The binder covers a mostly helical patch on S-adenosylmethionine decarboxylase proenzyme from Rhodobacterales. Two helical stretches present a mix of hydrophobic, polar and charged side chains, with a short strand along one edge.

Target sequence: MTQFDPQIALGQHVIADFCGADHLVDPIPAKAIFAQAAKAAGAELLEIKLHDFGDRAGFTGVALLAESHISVHTWPEHAYAAIDIFMCGDCDPMRSLDVLRAYFTPAEEKLQILSRGFVMPPVLKA

The binder is a nanobody, which starts as: QVKLEESGGGLVQAGGSLRLSCAASGSTDSIASVGWFRQAPGKEREFVADIIFIFDLTYYADSVKGRFTIYRDNYKNTVYLQMNSLKPEDTAVYYCNAFDDDDTKDYWGQGTQVTVSS

Predicted complex (target, then binder):
Amino acid sequence: MTQFDPQIALGQHVIADFCGADHLVDPIPAKAIFAQAAKAAGAELLEIKLHDFGDRAGFTGVALLAESHISVHTWPEHAYAAIDIFMCGDCDPMRSLDVLRAYFTPAEEKLQILSRGFVMPPVLKA
Amino acid sequence: QVKLEESGGGLVQAGGSLRLSCAASGSTDSIASVGWFRQAPGKEREFVADIIFIFDLTYYADSVKGRFTIYRDNYKNTVYLQMNSLKPEDTAVYYCNAFDDDDTKDYWGQGTQVTVSS
């Protein structure tokens, strides 16, 4: 009786809370940031969509990747950014997080790292 | 089409300094940022620094913050990386990368070797 291969997950999902962060209002630099974050992880950027909420209320944005996505949503009034990095295969989402950390300069961060897309091996007894 | 040419790499002792240059030519009007990545043998390429041309906004990897400075020349299509207080762990091939805002396309230089001896 062999154990399941521990490498059966399809992707890794990094959920990051950036607290005491900066650069939360202006969405215009975010296109370059998403591009650098994708490249740092070894991912291929397909498209970027940004929405400016106006009145210094912050922005939300997503980078679509061949390997999945990166998203950021900011709350300037709380000095907070919610970050979501999901990548499959040979990409390293922690390298994207390094780029986002360098730009947003959080005073504190909390991370959750999840494995997703568990693929069941063939049923041996059935 | 954009072409990037790096220069300024070399051998330096720990604690020393180097300045890398990334000169851009071709259709550069929509380039929104130029940055630097580095890759040591057997390691993944890692982010070093970036300058976003709107407001010349700069940001750095934690490992180089306070030691490296990225800036550009107002009259040249050239971005510089000033590297001070170099450490052996800074040894890598350094690549410049330009991001084109119009079509979400990027361009890479050929790389320049930086070697820091202990």
């Amino acid at each position: 009786m062999t154990q399941f291969d521990p490498q059966i997950a399809l992707g890794q999902h990094v959920i990051a809370d950036f607290c005491g962060a900066d650069h939360l209002v202006d969405p215009i630099p975010a296109k370059a940031i998403f591009a650098q974050a994708a490249k740092a992880a070894g991912a291929e950027l397909l498209e970027i969509k940004l929405h400016d909420f106006g009145d210094r209320a912050g922005f939300t944005g997503v980078a679509l990747l061949a390997e999945s996505h990166i998203s950021v949503h900011t709350w300037p009034e709380h000095a907070y950014a919610a970050i979501d990095i999901f990548m499959c295969g040979d990409c390293d989402p922690m390298r994207s997080l390094d780029v986002l950390r360098a730009y947003f300069t959080p005073a504190e961060e909390k991370l959750q790292i999840l494995s997703r897309g568990f693929v069941m091996p063939p049923v041996l007894k059935a | 089409q954009v072409k990037l040419e790096e220069s300024g790499g070399g051998l330096v002792q720990a604690g020393g300094s180097l300045r890398l240059s990334c000169a851009a030519s071709g259709s550069t009007d929509s380039i929104a940022s130029v940055g630097w990545f580095r890759q040591a043998p057997g390691k993944e390429r890692e982010f070093v620094a970036d300058i976003i041309f709107i407001f010349d906004l700069t940001y750095y990897a934690d490992s180089v913050k306070g030691r490296f400075t990225i800036y550009r020349d107002n009259y040249k299509n050239t971005v510089y990386l000033q590297m001070n207080s170099l450490k052996p762990e800074d040894t890598a091939v350094y690549y410049c990368n330009a991001f084109d805002d119009d079509d979400t396309k990027d361009y890479w230089g050929q790389g320049t070797q930086v070697t820091v001896s202990s």

Numbering runs sequentially along each chain, without an antibody scheme. All structures here are modelled, and every effect on binding comes from calculation rather than experiment.

At the outset, the nanobody's CDR2 lies across target Ile28, Pro29, Ile33 and Gln36 and reaches Val99, Ala102 and Tyr103 on the other helix. CDR3 covers target Lys31, Ala32, Ala35, Lys39 and Leu45. Each step mutates the working design, meaning the best nanobody so far, and is compared with it.

Step 1 changes Leu57 to Phe and Thr58 to Pro in CDR2, and Thr104 to Val in CDR3. Predicted affinity increases sharply. Leu57 touched only target Tyr103, whereas Phe57 also packs against target Ile33, Gln36 and Ala102 and makes a backbone hydrogen bond with Gln36. Val104 extends the old contact with target Leu45 along the strand to Glu47 and Ile48. Pro58 only grazes target Gln36, where Thr58 had no steady contact.

A ring spanning both helices and a nonpolar side chain on the strand plausibly bury more hydrophobic surface. However, the pose also shifts, with framework Phe47 moving from target Val99 to Lys39, so no single mutation can take the credit. All three enter the working design.

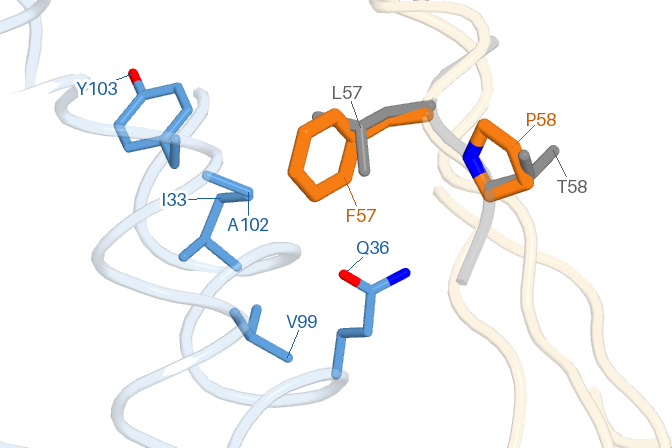
Leu57 to Phe and Thr58 to Pro near target Ile33, Gln36 and Tyr103, with old side chains gray (laid onto the new pose), new ones orange and target residues blue. Here and below, any dashes link polar atoms that lie close in one sampled model; the discussion ignores those that don't recur across predictions.

Step 2 tries Asp50 to Ser, Phe55 to Leu and Tyr59 to Thr, all in CDR2. This is expected to be a much weaker binder, and the model cannot place it reliably. Asp50 hydrogen-bonded to target Gln36, Phe55 covered target Pro29, Ile33 and Tyr103, and Tyr59 lay against target Gln36, Ala40, Asp98 and Val99. Each replacement is smaller and may fall short of those partners.

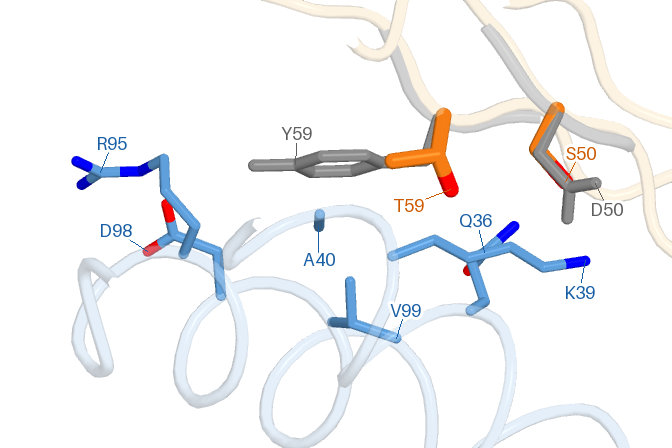
Tyr59 to Thr and Asp50 to Ser, laid onto the earlier pose, near target Gln36, Ala40, Asp98 and Val99.

In step 3, Phe57 to Val, Pro58 to Asp and CDR3 Asp106 to Pro go in together. Predicted affinity decreases steeply, with no dependable pose. Valine probably cannot span target Ile33 and Tyr103 as the ring did, and proline cannot keep Asp106's salt bridge to target Lys39. Position 58 had little contact to lose, though the swap could alter the backbone.

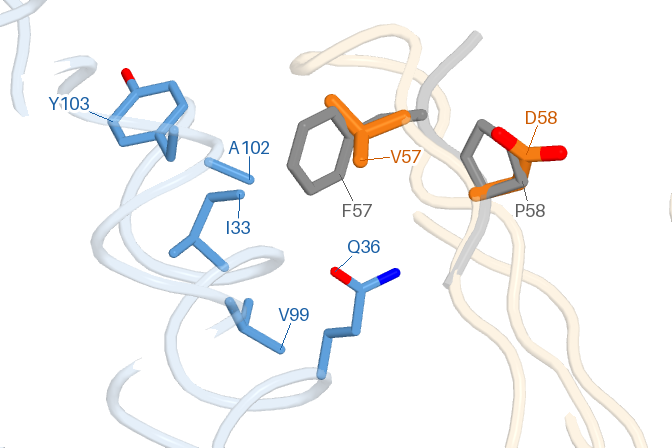
Phe57 to Val and Pro58 to Asp, overlaid on the earlier pose, beside target Ile33, Gln36 and Tyr103.

Step 4 combines Asp50 to Ile, Ile52 to Leu and Tyr59 to Trp. The result is expected to be a far weaker binder, and its placement is uncertain. Isoleucine's side chain cannot hydrogen-bond to target Gln36. Leucine branches differently where Ile52 fitted against target Ala32, Ile33 and Gln36, and tryptophan may be too bulky for the tyrosine's site.

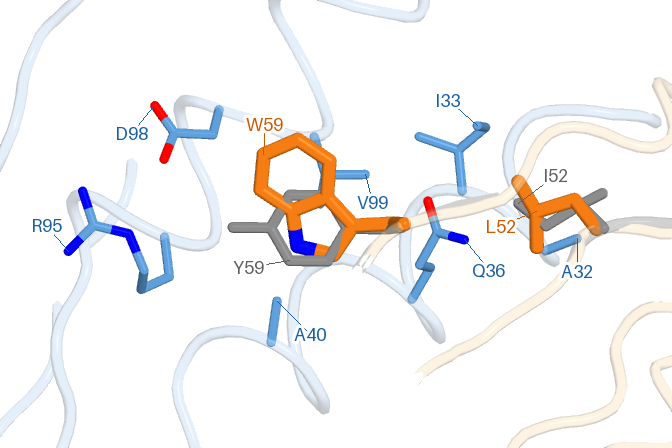
Tyr59 to Trp and Ile52 to Leu on the earlier pose, with target Ala32, Ile33, Gln36 and Val99.

Step 5 makes one mutation, Phe55 to Val, and predicted affinity increases. Valine keeps the contact with target Pro29 but gives up Ile33 and Tyr103. Binder Ile54 now also rests on Pro29, while Phe57 loses its backbone hydrogen bond. These contacts do not readily explain the gain, though a smaller residue may let the loop settle more comfortably. Val55 joins the working design.

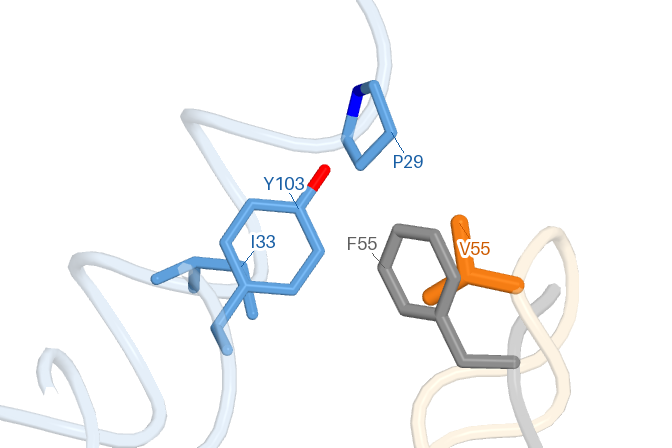
Phe55 to Val beside target Pro29, Ile33 and Tyr103.

Step 6 brings Ile54 to Ala, Tyr59 to Phe and CDR3 Asp101 to Pro. Predicted affinity decreases substantially. Ala54 still touches target Pro29. Phe59, lacking the hydroxyl, keeps target Gln36, Val99 and Ala102 but loses Asp98. Pro101 stays against target Lys31 without the backbone hydrogen bond. Elsewhere, binder Phe47 trades target Lys39 and Ala40 for Gln36, and Phe57 leaves target Ile33, so the cost may be spread across the interface.

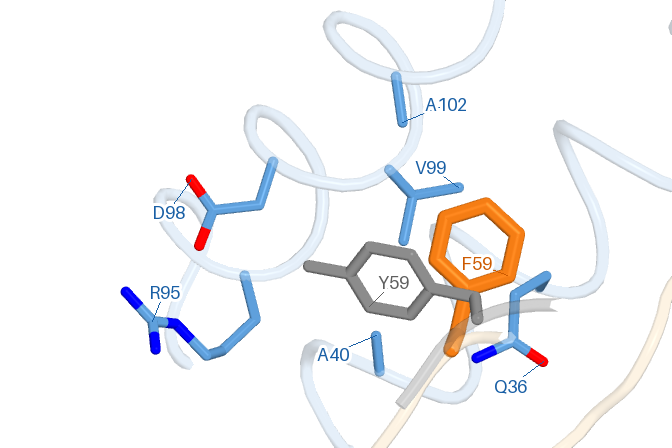
Tyr59 to Phe among target Gln36, Asp98, Val99 and Ala102.

With Tyr59 to Asn alone, step 7 is expected to be a much weaker binder. No convincing pose emerges. The tyrosine linked target Gln36 on one helix to Asp98, Val99 and Ala102 on the other, and a short polar amide probably cannot fill that space. Here the loss can be assigned to position 59.

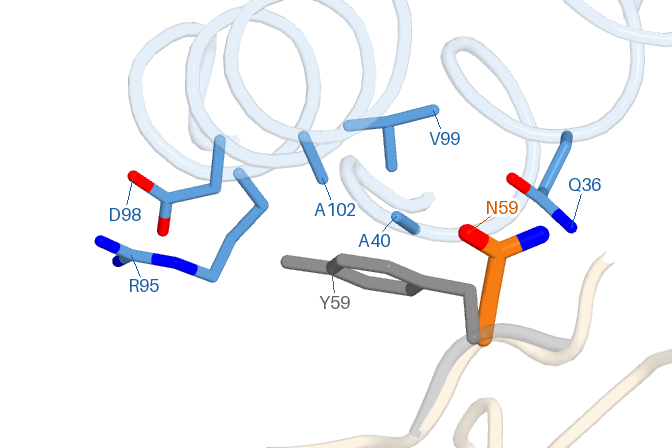
Tyr59 to Asn, superposed on the earlier pose, near target Gln36, Asp98, Val99 and Ala102.

Step 8 introduces Asp50 to Thr, Ile54 to Ala and Phe57 to Leu. Predicted affinity decreases greatly, and the complex is poorly defined. Threonine may be too short for the hydrogen bond to target Gln36, and alanine offers target Pro29 less surface. Leucine restores the starting residue at 57, which originally reached only target Tyr103.

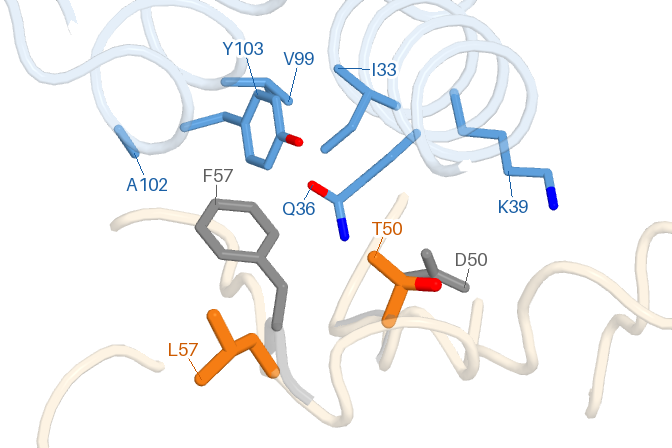
Phe57 to Leu and Asp50 to Thr, set on the earlier pose, near target Ile33, Gln36 and Tyr103.

For step 9, the mutations are Asp50 to Glu, Ile54 to Phe and Asp101 to Ser. The variant is expected to be a far weaker binder and has no trustworthy pose. Glutamate keeps the charge, but its extra length may misalign it with target Gln36. A ring at 54 could crowd target Pro29, and serine removes the negative charge beside target Lys31.

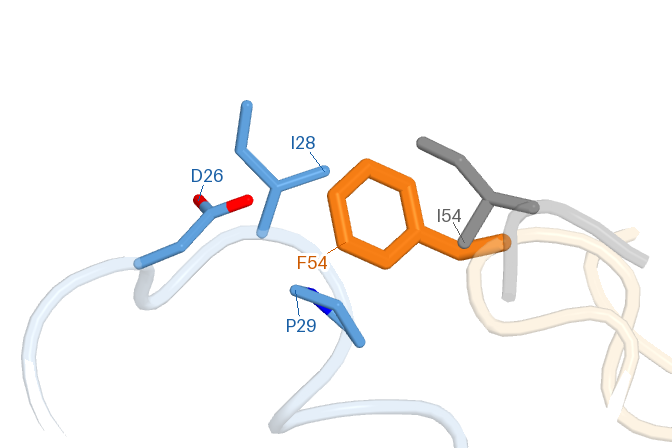
Ile54 to Phe on the earlier pose, next to target Asp26, Ile28 and Pro29.

Step 10 joins Tyr59 to Asn with Phe99 to Ile and Asp101 to Arg in CDR3. Predicted affinity decreases heavily, and the model finds no firm placement. Phe99 lay across target Lys31, Ala32, Ala35 and Leu45, which isoleucine may cover poorly, and arginine brings a positive charge toward Lys31. Since Asn59 is already very costly alone, this says little about the other two.

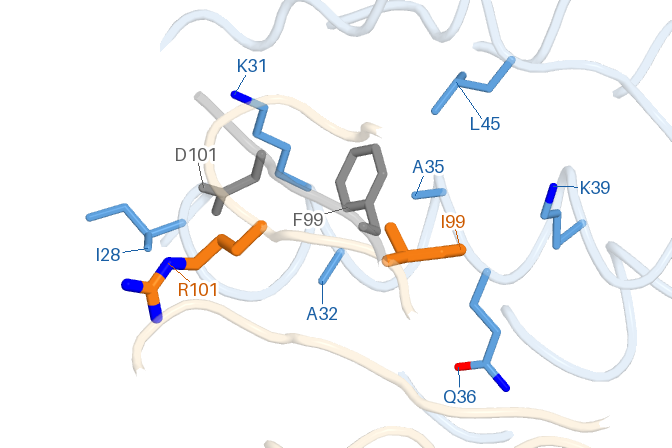
Phe99 to Ile and Asp101 to Arg near target Lys31, Ala32, Ala35 and Leu45.

Asp50 to Asn, Phe99 to Leu and Val104 to Ile make up step 11, which is expected to be a much weaker binder. Asn50 still touches target Gln36 but no longer hydrogen-bonds to it. Leu99 keeps target Ala32 and Ala35 while losing Lys31 and Leu45. Ile104 holds the strand contacts and adds target Lys31. That addition apparently cannot offset the losses, which include binder Phe47's contacts with target Lys39 and Ala40 and Phe57's with target Gln36.

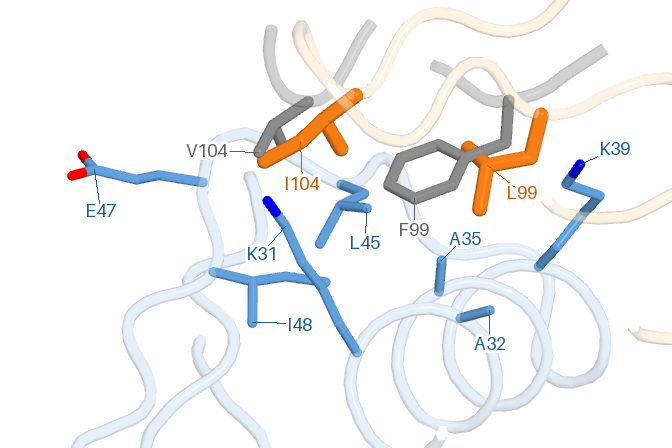
Phe99 to Leu and Val104 to Ile against target Lys31, Ala35, Leu45 and Ile48.

Step 12 changes Asp29 to Ser in CDR1, and predicted affinity is essentially unchanged. Neither residue makes steady contact with the target, which probably explains the indifference. The working design keeps Asp29.

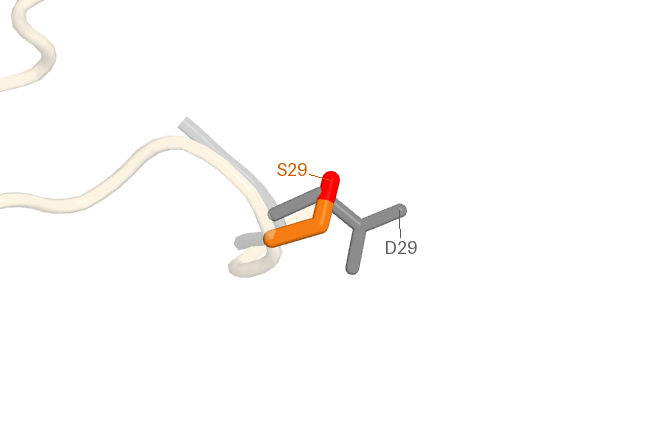
Binder Asp29 to Ser, with no target residue close enough to draw.

Step 13 takes the binder's CDR1 Ala32 to Ile, along with Ile52 to Phe and Tyr59 to Asn. Predicted affinity decreases markedly, leaving the pose in doubt. Binder Ala32 only brushed the target's own Ala32, and Ile52 sat against that same helix, so larger residues might crowd it. Again, Asn59 could account for the result by itself.

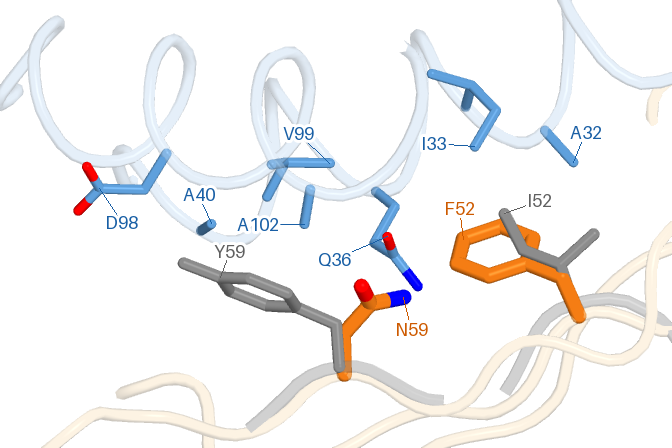
Tyr59 to Asn and Ile52 to Phe, placed on the earlier pose, near target Ala32, Ile33, Gln36 and Val99.

In step 14, Asp101 to Glu leaves predicted affinity about level. Glutamate still packs against target Lys31 and keeps a negative charge nearby. Its backbone hydrogen bond is lost, while binder Asp50 gains one with target Gln36. The bond at 101 therefore seems dispensable or easily offset. Asp101 stays in the working design.

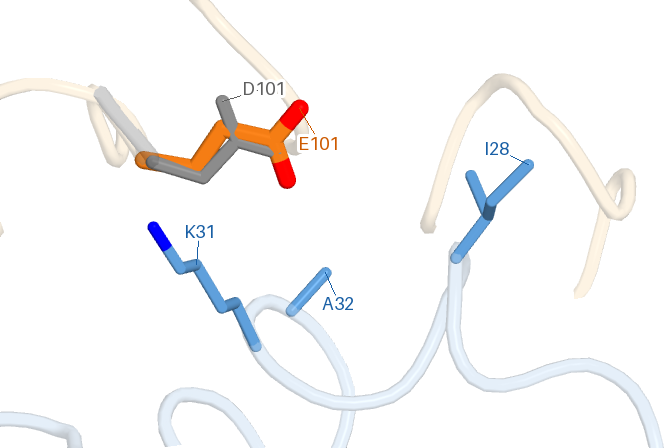
Asp101 to Glu beside target Ile28, Lys31 and Ala32.

Step 15 is Asp50 to Gly on its own, and predicted affinity decreases by a wide margin. Both the hydrogen bond and the packing with target Gln36 disappear, and the pose shifts. Binder Phe37 picks up target Gln36 and Ala40, but Phe47 leaves target Lys39 and Ala40, and Ile52 leaves target Ala32. Binder Glu44 also comes near the like-charged target Asp92. This suggests that Asp50 helps hold the nanobody in register.

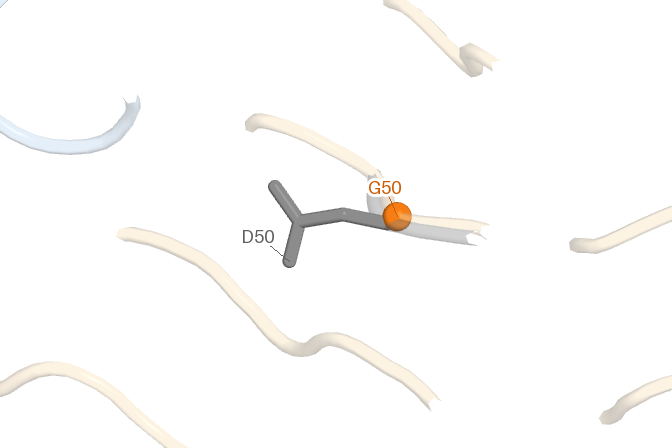
Asp50 to Gly, with the old binder laid onto the new pose and no target residue near enough to show.

Step 16 tests Phe99 to Leu alone. It is expected to be a much weaker binder, with no reliable pose. Small helix residues such as target Ala32 and Ala35 leave a shallow surface suited to a flat ring. Leucine probably cannot cover it and also reach target Lys31 and Leu45, consistent with step 11.

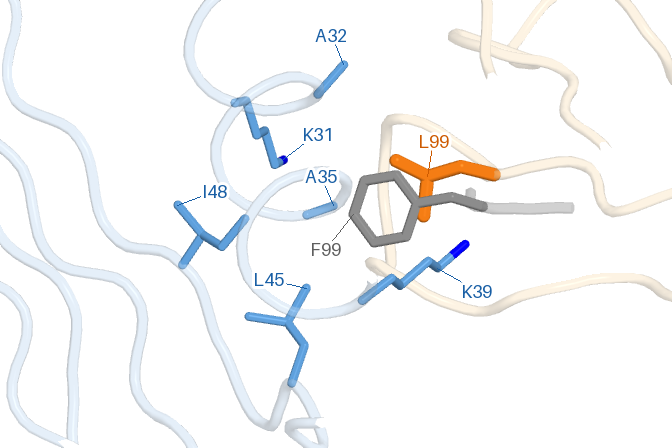
Phe99 to Leu near target Lys31, Ala32, Ala35 and Leu45.

The best design overall is the one from step 5, carrying Phe55 to Val, Leu57 to Phe, Thr58 to Pro and Thr104 to Val. It is expected to be a much stronger binder than the start, and its interface is modelled with confidence.

Final sequence: QVKLEESGGGLVQAGGSLRLSCAASGSTDSIASVGWFRQAPGKEREFVADIIFIVDFPYYADSVKGRFTIYRDNYKNTVYLQMNSLKPEDTAVYYCNAFDDDDVKDYWGQGTQVTVSS

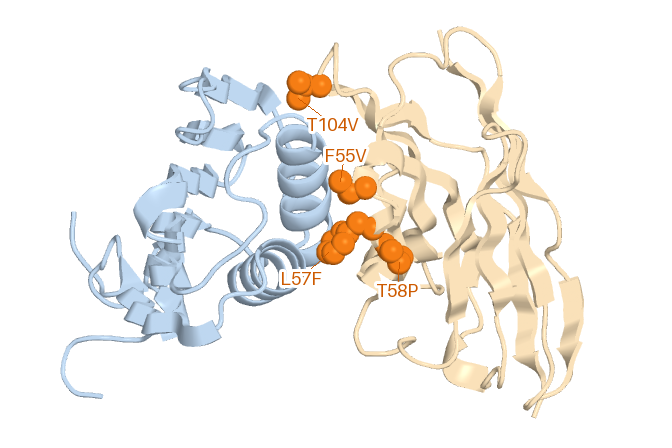
The final complex, with the target pale blue, the binder pale orange and side chains that differ from the start as orange spheres.

For this target, the predictions most clearly favor three binder residues, each supported by a single mutation: Asp50 hydrogen-bonding to target Gln36, Tyr59 spanning the two helices, and Phe99 lying over target Ala32 and Ala35. Every variant that replaces one of them has much lower predicted affinity. At 55, the compact valine is preferred to phenylalanine beside target Pro29.

With evidence only from combined mutations, the predictions also favor Phe57 between target Ile33 and Tyr103, accompanied by Pro58, and Val104 on the strand. They lean toward keeping Ile52 and Ile54 against the first helix, Asp106 paired with target Lys39, and an acidic residue at 101, where Asp and Glu fare alike.

The main things to avoid are shrinking the rings at 59 and 99 and losing the hydrogen bond from position 50. Binder Glu44 and Asp62 remain close to the like-charged target Asp90 and Asp98, respectively, and whether changing them would help is untested.